# Minibinder design against the regulatory protein RecX

Target, bacterial RecX (possibly a single domain): MKKNKDETEKAKKYAFRLLSQRPYTEKELQDKLFKKGYTKIIVDTLQKGLKDLNFINDQEFALSYIETKLSEKPKGRYLLIQELQRKGICREVIEQSLNKLLPKKKESFLAMRLAERKIKEIKSLKKVPTKQRIYLYLRSRGFGEEIIEEVIGKINYATTEQQQIK

Starting binder, 67 residues: MSKKEELKELYEELQRLFKENQKLLKKIKKNNSSDDKKALKKLYIRMWKKFSKYWDLKEKEAEEKKK

Predicted structure:
């Protein structure tokens, strides 16, 4: 009884310290608590209370994460999905967040801007911005085939890239 | 003030303080200000006191409900 209450108090302090320093997903916090050696009963009770207070909220986490990543160097939806899944957020929450913050039109626009910047970078290095180089770059940024094909097609009209290749 | 009213006030204050904490964390990430880091530490102490009180009251509420 007293020993179990002491362990619960330690778990509360540890969880609170983590949450005051950065956002955590439900899964991330659970993993941290289990790795510290807290029992399932303590972890489940604590998680319920923290969710009740909205200190853990996977929907808010996903929205904030996506917003941040799009404002930095944008990522396509597939890389964002992969990263959020690794953090333990369920697919439904991820898709809802992406539908709100990264509809297809916005994703295409961001991919086009990234491609244009990459073309400038390649040319500044005295290299040819081939379709393959742009394709691989956008793929590495997490954009899907449909968006990449659309972007590459538009670049060919704007840059005469095919006339300069090889 | 009743325990139920106190829990509601603690809940609402904790919601506000936690949002302030999240905003301050974003600000520190952007500009890495020493003053903002000091403010974060003060906010942590205040939040912990309110969180501990809220948690204790919720535990007592749950025990009374089992009777």
């Amino acid at each position: 009884m007293k020993k179990n209450k002491d362990e619960t108090e330690k778990a509360k302090k540890y969880a609170f310290r983590l949450l005051s320093q950065r956002p955590y997903t439900e899964k991330e916090l659970q993993d941290k608590l289990f790795k510290k050696g807290y029992t399932k009963i303590i972890v489940d009770t604590l998680q319920k209370g923290l969710k009740d207070l909205n200190f853990i909220n996977d929907q808010e986490f996903a929205l904030s994460y996506i917003e941040t990543k799009l404002s930095e160097k944008p990522k396509g939806r597939y890389l964002l999905i992969q990263e959020l899944q690794r953090k333990g957020i369920c697919r439904e929450v991820i898709e809802q967040s992406l539908n709100k913050l990264l509809p297809k039109k916005k994703e295409s626009f961001l991919a086009m801007r990234l491609a244009e910047r990459k073309i400038k970078e390649i040319k500044s290095l005295k290299k040819v911005p081939t379709k393959q180089r742009i394709y691989l770059y956008l793929r590495s940024r997490g954009f899907g085939e449909e968006i990449i094909e659309e972007v590459i097609g538009k670049i060919n009209y704007a840059t005469t890239e095919q006339q300069q290749i090889k | 003030m009743s325990k139920k009213e106190e829990l509601k006030e603690l809940y609402e204050e904790l919601q506000r303080l936690f949002k302030e904490n999240q905003k301050l964390l974003k600000k520190i990430k952007k500009n890495n200000s020493s003053d903002d880091k000091k403010a974060l530490k003060k906010l942590y102490i205040r939040m912990w006191k309110k969180f501990s009180k809220y948690w204790d009251l919720k535990e007592k509420e749950a025990e009374e409900k089992k009777k």

The site is largely helical. The target's Phe16, Leu19, Leu46, Leu50, Leu53 and loop residue Phe55 form a nonpolar surface, bordered by Lys12, Lys13, Ser20, Gln21 and Asp52. The binder lays two helices against it, with Tyr11 to Leu25 on helix 1 and Tyr44 to Trp55 on helix 2.

All structures and outcomes here are computed, and none comes from an assay. Each candidate is made from, and compared with, the incumbent, meaning the best design so far. Replacements always refer to the binder.

Candidate 1. As far as binding RecX goes, L14F is predicted to be strongly detrimental. Leu14, on helix 1, rests against the target's Leu53 and Phe55. Phenylalanine keeps Phe55 and reaches Phe16 but loses Leu53, which suggests that the ring fits poorly in the space leucine fills. The starting design remains the incumbent.

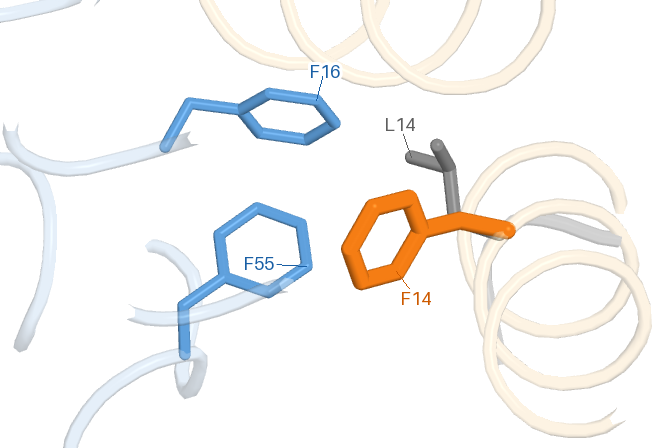
L14F near the target's Phe16 and Phe55, with the old binder laid onto the new pose; the old side chain is gray, the new one orange and target residues blue. These views use one predicted model apiece and draw its polar contacts as dashes; the discussion ignores those that don't recur across predictions.

Candidate 2. For L25I, the computed verdict is an equivalent binder. Either side chain meets the target's Gln21 from helix 1, so this spot seems to accept both aliphatic shapes. Leu25 stays.

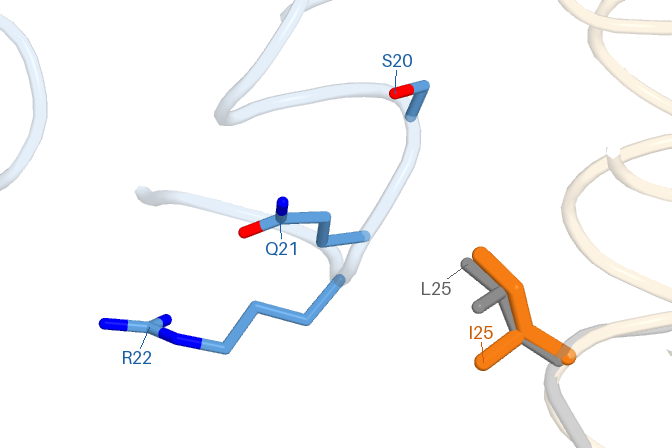
L25I beside the target's Ser20, Gln21 and Arg22.

Candidate 3. The F51Y variant gains predicted affinity and becomes the incumbent. From helix 2, Phe51 lies among the target's Lys12, Phe16, Leu50, Leu53 and Phe55. Tyrosine keeps this packing and adds a hydrogen bond to the Lys12 backbone, the likely source of the gain. Elsewhere, the binder's Gln15 reaches Asn54, and its Glu59 pairs with Lys12 while nearing the like-charged Glu9. Its Trp48 loses Lys12 and its Trp55 loses Thr45.

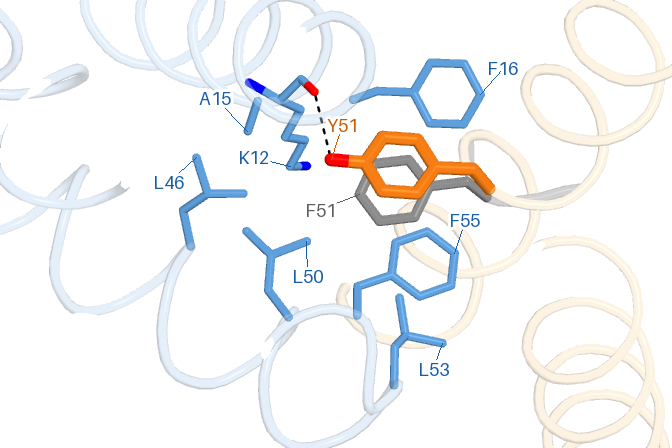
F51Y among the target's Lys12, Phe16, Leu50, Leu53 and Phe55.

Candidate 4. In terms of modelled binding, L14Y is highly detrimental and is discarded. Like phenylalanine, tyrosine trades the target's Leu53 for Phe16 while keeping Phe55. Other helix 1 contacts also go: Gln15 with the target's Asn54, Phe18 with Leu19, and the Lys19 salt bridge to Glu60. A ring here probably disturbs how the helix sits.

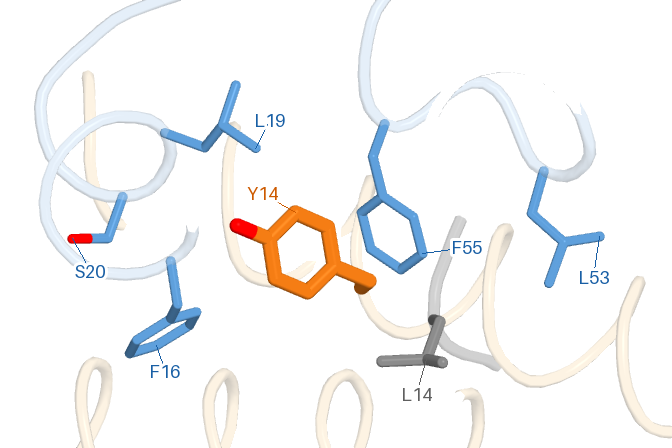
L14Y with the target's Phe16, Leu53 and Phe55.

Candidate 5. The prediction for M47E is a severely impaired binder, so Met47 stays. This helix 2 position touches the target's Phe16 before and after, but now presents a carboxylate, which is probably costly to shield from water against a nonpolar ring. The binder's Asn21 loses its hydrogen bond to the Ser20 backbone and its Gln15 leaves Asn54, although its Tyr11 bonds to the Asp52 backbone.

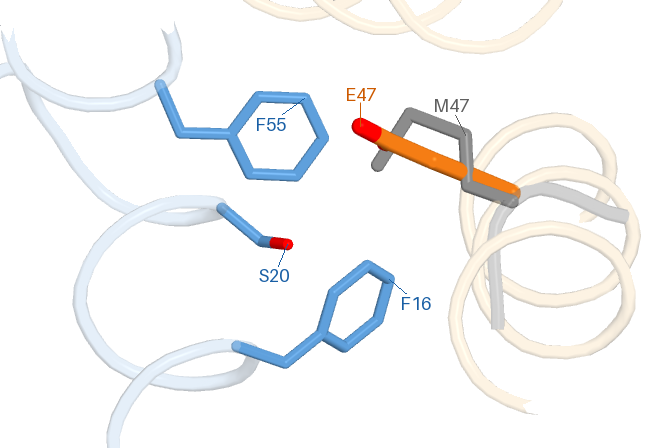
M47E near the target's Phe16, Ser20 and Phe55.

Candidate 6. The Q15Y/Y44V variant keeps its predicted affinity and is not carried forward. On helix 1, Tyr15 retains the contact with the target's Asn54 and adds a hydrogen bond to Glu60. On helix 2, the smaller Val44 still meets the target's Phe16 but no longer Ser20. The replacements may offset each other, or both may matter little.

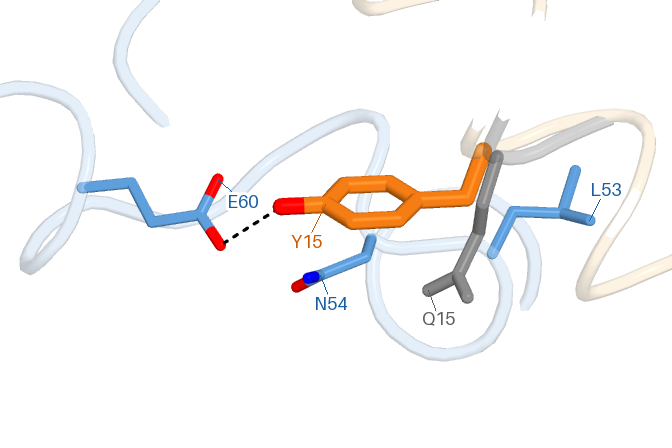
Q15Y with the target's Leu53, Asn54 and Glu60.

Candidate 7. For binding RecX, L14I is computed to be strongly detrimental, and Leu14 stays. Isoleucine touches the same target residues, Leu53 and Phe55, and only the salt bridge from the binder's Lys19 to Glu60 disappears. These contacts hardly explain so large a drop. With both aromatics also faring badly, the position appears to need leucine's particular shape.

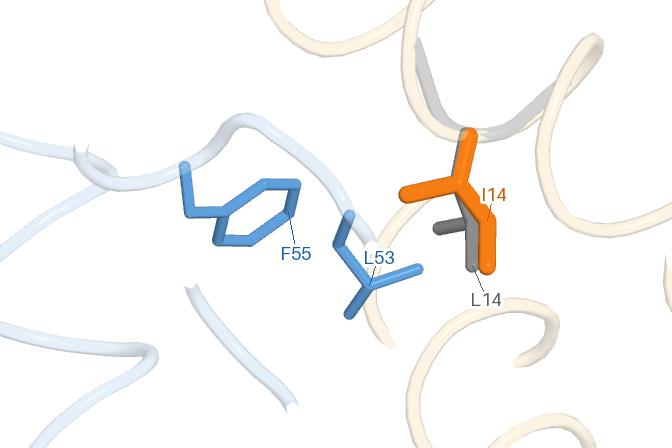
L14I against the target's Leu53 and Phe55.

Candidate 8. Y11W/W55Y comes out as a much weaker binder in the model and is dropped. Trp11, on helix 1, keeps the target's Leu53 and bonds to the Asp52 backbone. Tyr55, on helix 2, keeps Lys12 and Gly49 and bonds to the Leu50 backbone, but loses Leu46. The binder's Trp48 regains Lys12, while its Tyr51 loses the Lys12 backbone bond and its Gln15 leaves Asn54. Poorer seating of helix 2 is plausible, but neither replacement can be singled out.

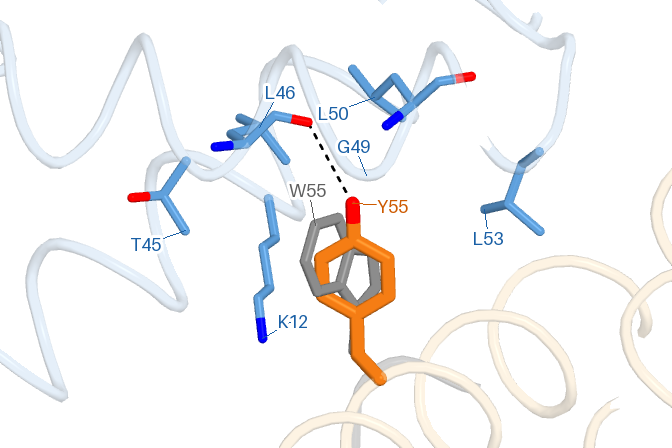
W55Y with the target's Lys12, Leu46, Gly49 and Leu50.

Candidate 9. The L25F variant loses predicted affinity and is set aside. The ring still meets the target's Gln21, but other contacts shift. The binder's Gln22 touches Arg22 and bonds to the Leu19 backbone, and its Tyr11 takes over the Asn54 contact from Gln15. Since isoleucine is tolerated, the extra bulk may be the problem, though the contacts do not settle it.

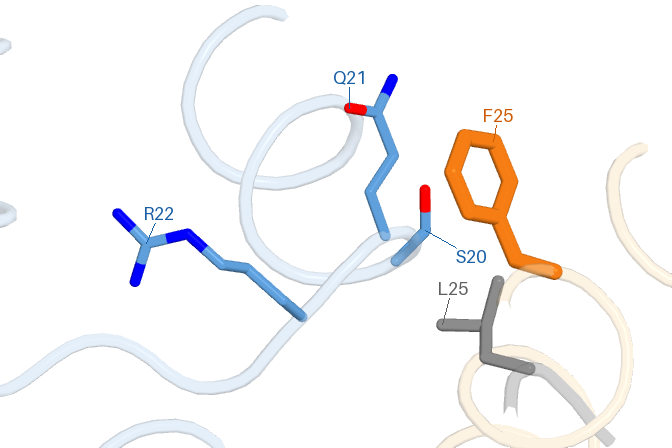
L25F beside the target's Ser20, Gln21 and Arg22.

Candidate 10. As far as predicted binding goes, Y11K/Y44K is beneficial, and it becomes the incumbent. Lys11 keeps the target's Leu53 and forms a salt bridge with Asp52, as suits a long, positive side chain between a nonpolar residue and an acid. Lys44 keeps the target's Ser20 and gives up Phe16. The binder's Tyr54 also gains contact with Gly49 and a hydrogen bond to Asp52. The new bonds to Asp52 are a plausible cause, but neither replacement is tested alone.

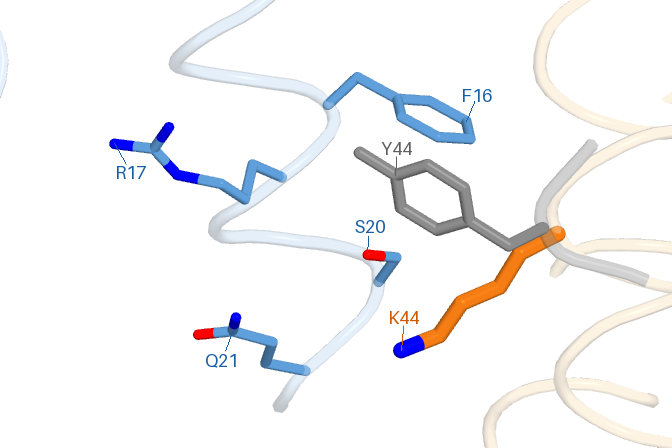
Y44K near the target's Phe16, Arg17, Ser20 and Gln21.

Candidate 11. The modelled verdict on W48E is an equivalent binder, and Trp48 stays. Tryptophan, on helix 2, covers the target's Lys13 and Phe16, whereas glutamate touches only Phe16. The binder's Gln15 adds a bond to the Asp52 backbone. Position 48 may tolerate an acid better than 47 because it lies toward the target's basic, presumably more exposed, rim.

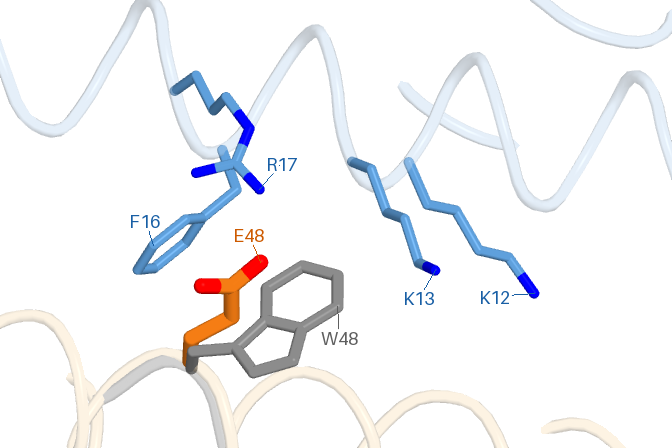
W48E with the target's Lys12, Lys13, Phe16 and Arg17.

Candidate 12. The E6Q/N21M variant holds its computed affinity and is not adopted. Both positions are on helix 1, where residue 6 has no lasting target contact in either form. Met21 exchanges a hydrogen bond to the target's Ser20 backbone for packing against that residue, so the bond appears replaceable. The binder's Gln15 shifts its backbone bond from Leu53 to Asp52.

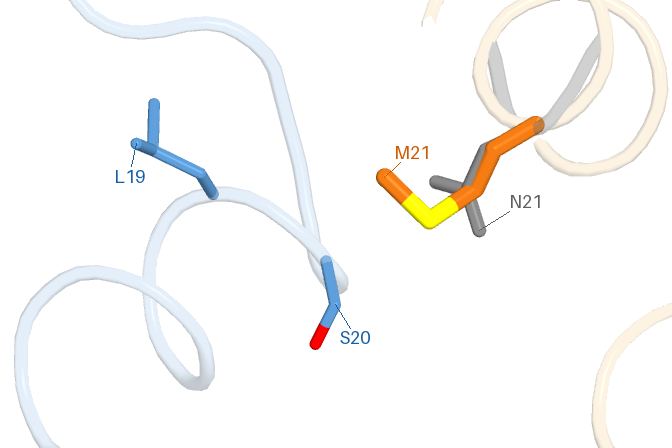
N21M beside the target's Leu19 and Ser20.

Candidate 13. With respect to binding, L17E is predicted to be neutral, and Leu17 stays. Neither side chain at this helix 1 position engages the target steadily, which probably explains why the charge is tolerated. The binder's Lys11 loses its contact with the target's Leu53 at no evident cost.

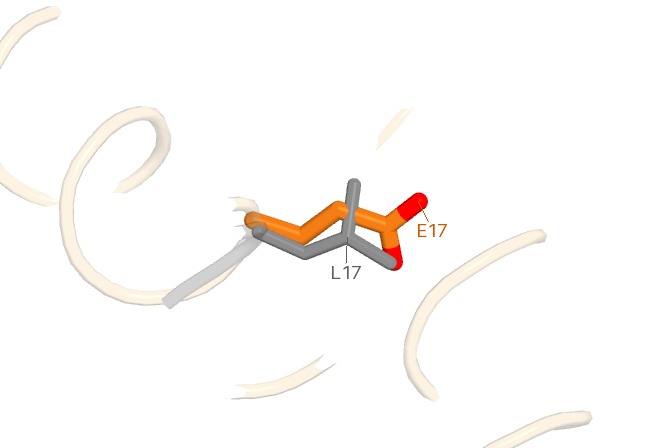
L17E, with no target residue close enough to be drawn.

Candidate 14. E59D yields an equivalent binder in the prediction and is not kept. In the incumbent, Glu59 on helix 2 only grazes the target's Lys5. Aspartate forms a salt bridge with the target's Lys12 but also approaches Glu9, so attraction and repulsion may cancel.

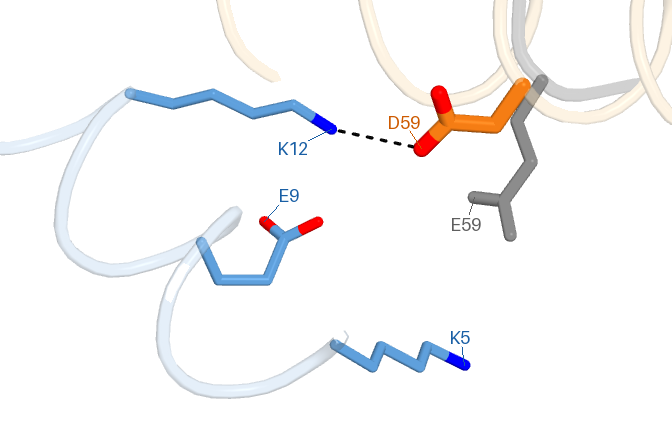
E59D among the target's Lys5, Glu9 and Lys12.

Candidate 15. The Q22N variant retains its modelled affinity, leaving the incumbent in place. Gln22, on helix 1, brushes the target's Pro23, and the shorter amide brushes Leu19 and Pro23. Such light contact probably contributes little. The binder's Lys19 loses its salt bridge to Glu60, while its Gln15 gains a bond to the Asp52 backbone.

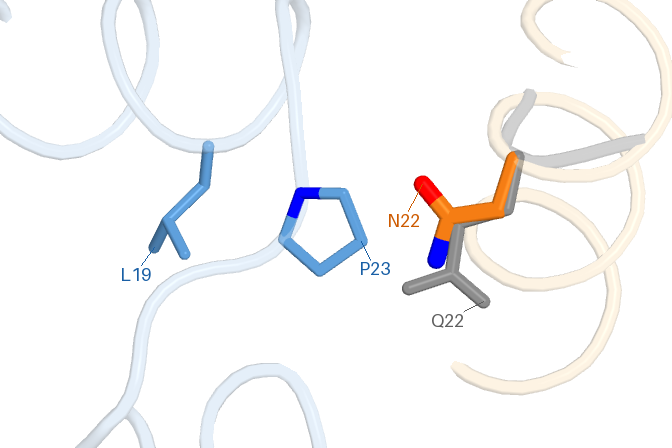
Q22N near the target's Leu19 and Pro23.

Candidate 16. As far as computed binding goes, M47I is neutral, and Met47 stays. Isoleucine also rests on the target's Phe16, and the binder's Gln15 moves its backbone bond from Leu53 to Asp52. Set beside M47E, this suggests that position 47 needs nonpolar character more than a specific shape.

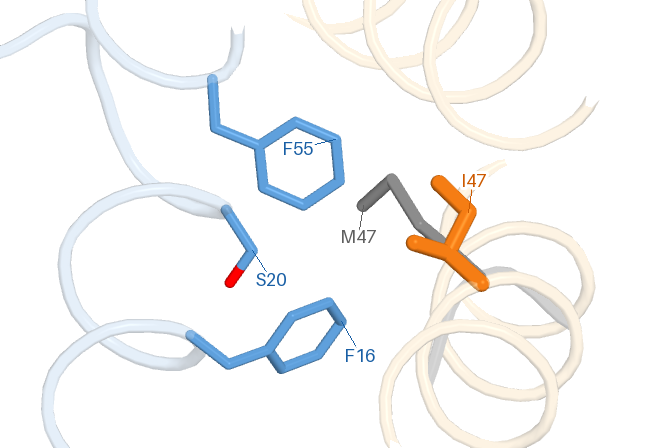
M47I near the target's Phe16, Ser20 and Phe55.

Candidate 17. For Q15H/E59K, the predicted verdict is an equivalent binder, and neither replacement is retained. His15 keeps the target's Asn54 but loses both the packing and the backbone bond with Leu53. Lys59 puts a positive charge near the target's Lys5. The tolerance of these apparent drawbacks suggests that both positions are peripheral.

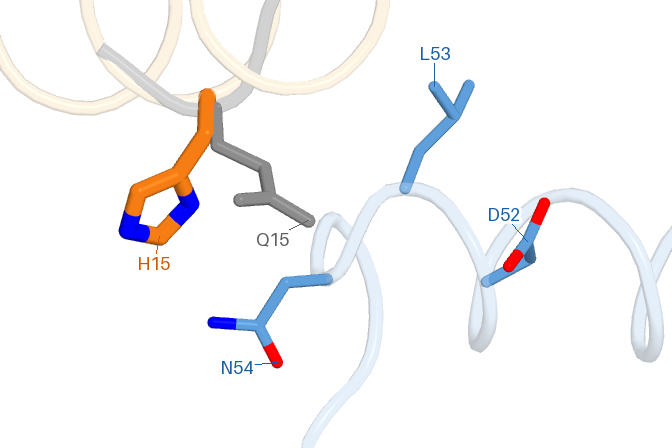
Q15H with the target's Asp52, Leu53 and Asn54.

Candidate 18. The K11R variant keeps its predicted affinity, and Lys11 stays. Arginine reproduces the packing against the target's Asp52 and Leu53 and the salt bridge to Asp52, so either long, basic side chain seems to serve. The binder's Gln15 switches its backbone bond from Leu53 to Asp52, and its Tyr54 stops packing against Gly49.

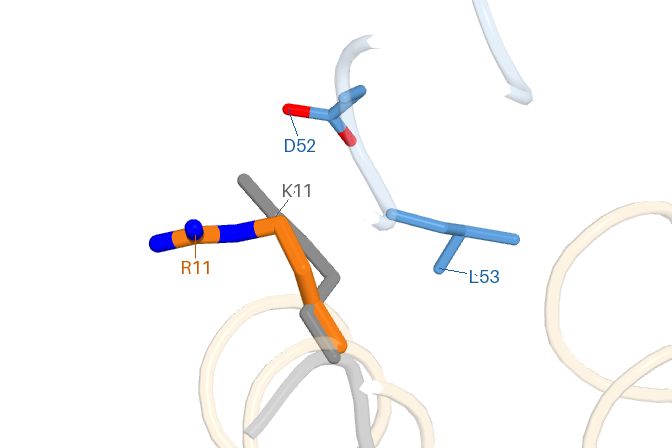
K11R against the target's Asp52 and Leu53.

The best design overall is candidate 10, which carries Y11K/Y44K/F51Y. It is predicted to bind far better than the starting design, and its interface is modelled with confidence.

Final binder: MSKKEELKELKEELQRLFKENQKLLKKIKKNNSSDDKKALKKLKIRMWKKYSKYWDLKEKEAEEKKK

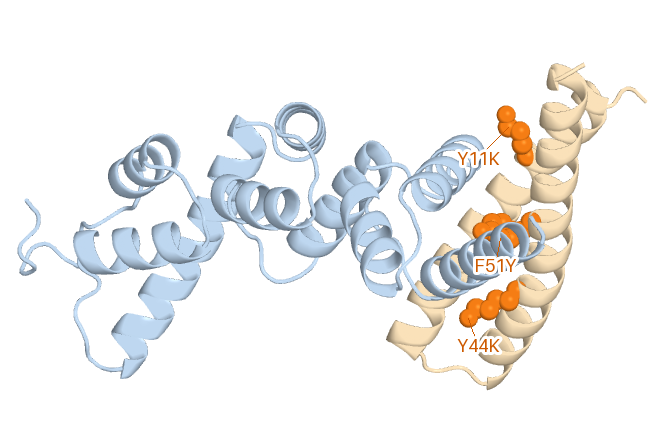
The final complex, with the target pale blue, the binder pale orange and the side chains that differ from the start as orange spheres.

The predictions favor a closely fitted nonpolar core against the target's Phe16, Leu53 and Phe55. In the binder, that means leucine at 14, a nonpolar residue such as methionine or isoleucine at 47, and tyrosine at 51, which both packs and bonds to the target's Lys12 backbone. The binder's Phe18, Tyr54 and Trp55 extend this interface, though Phe18 and Tyr54 are never varied and Trp55 changes only in a pair.

At the rim, the predictions favor lysine or arginine at binder position 11, facing the target's Asp52, together with Lys44; how the benefit divides between them is unknown. Leucine or isoleucine suits position 25. Binder positions 6, 15, 17, 21, 22, 48 and 59 tolerate the replacements tried, some only in pairs, with no predicted gain. The changes to avoid, by the same predictions, are aromatics or isoleucine at 14, glutamate at 47, the Y11W/W55Y combination and, less severely, phenylalanine at 25.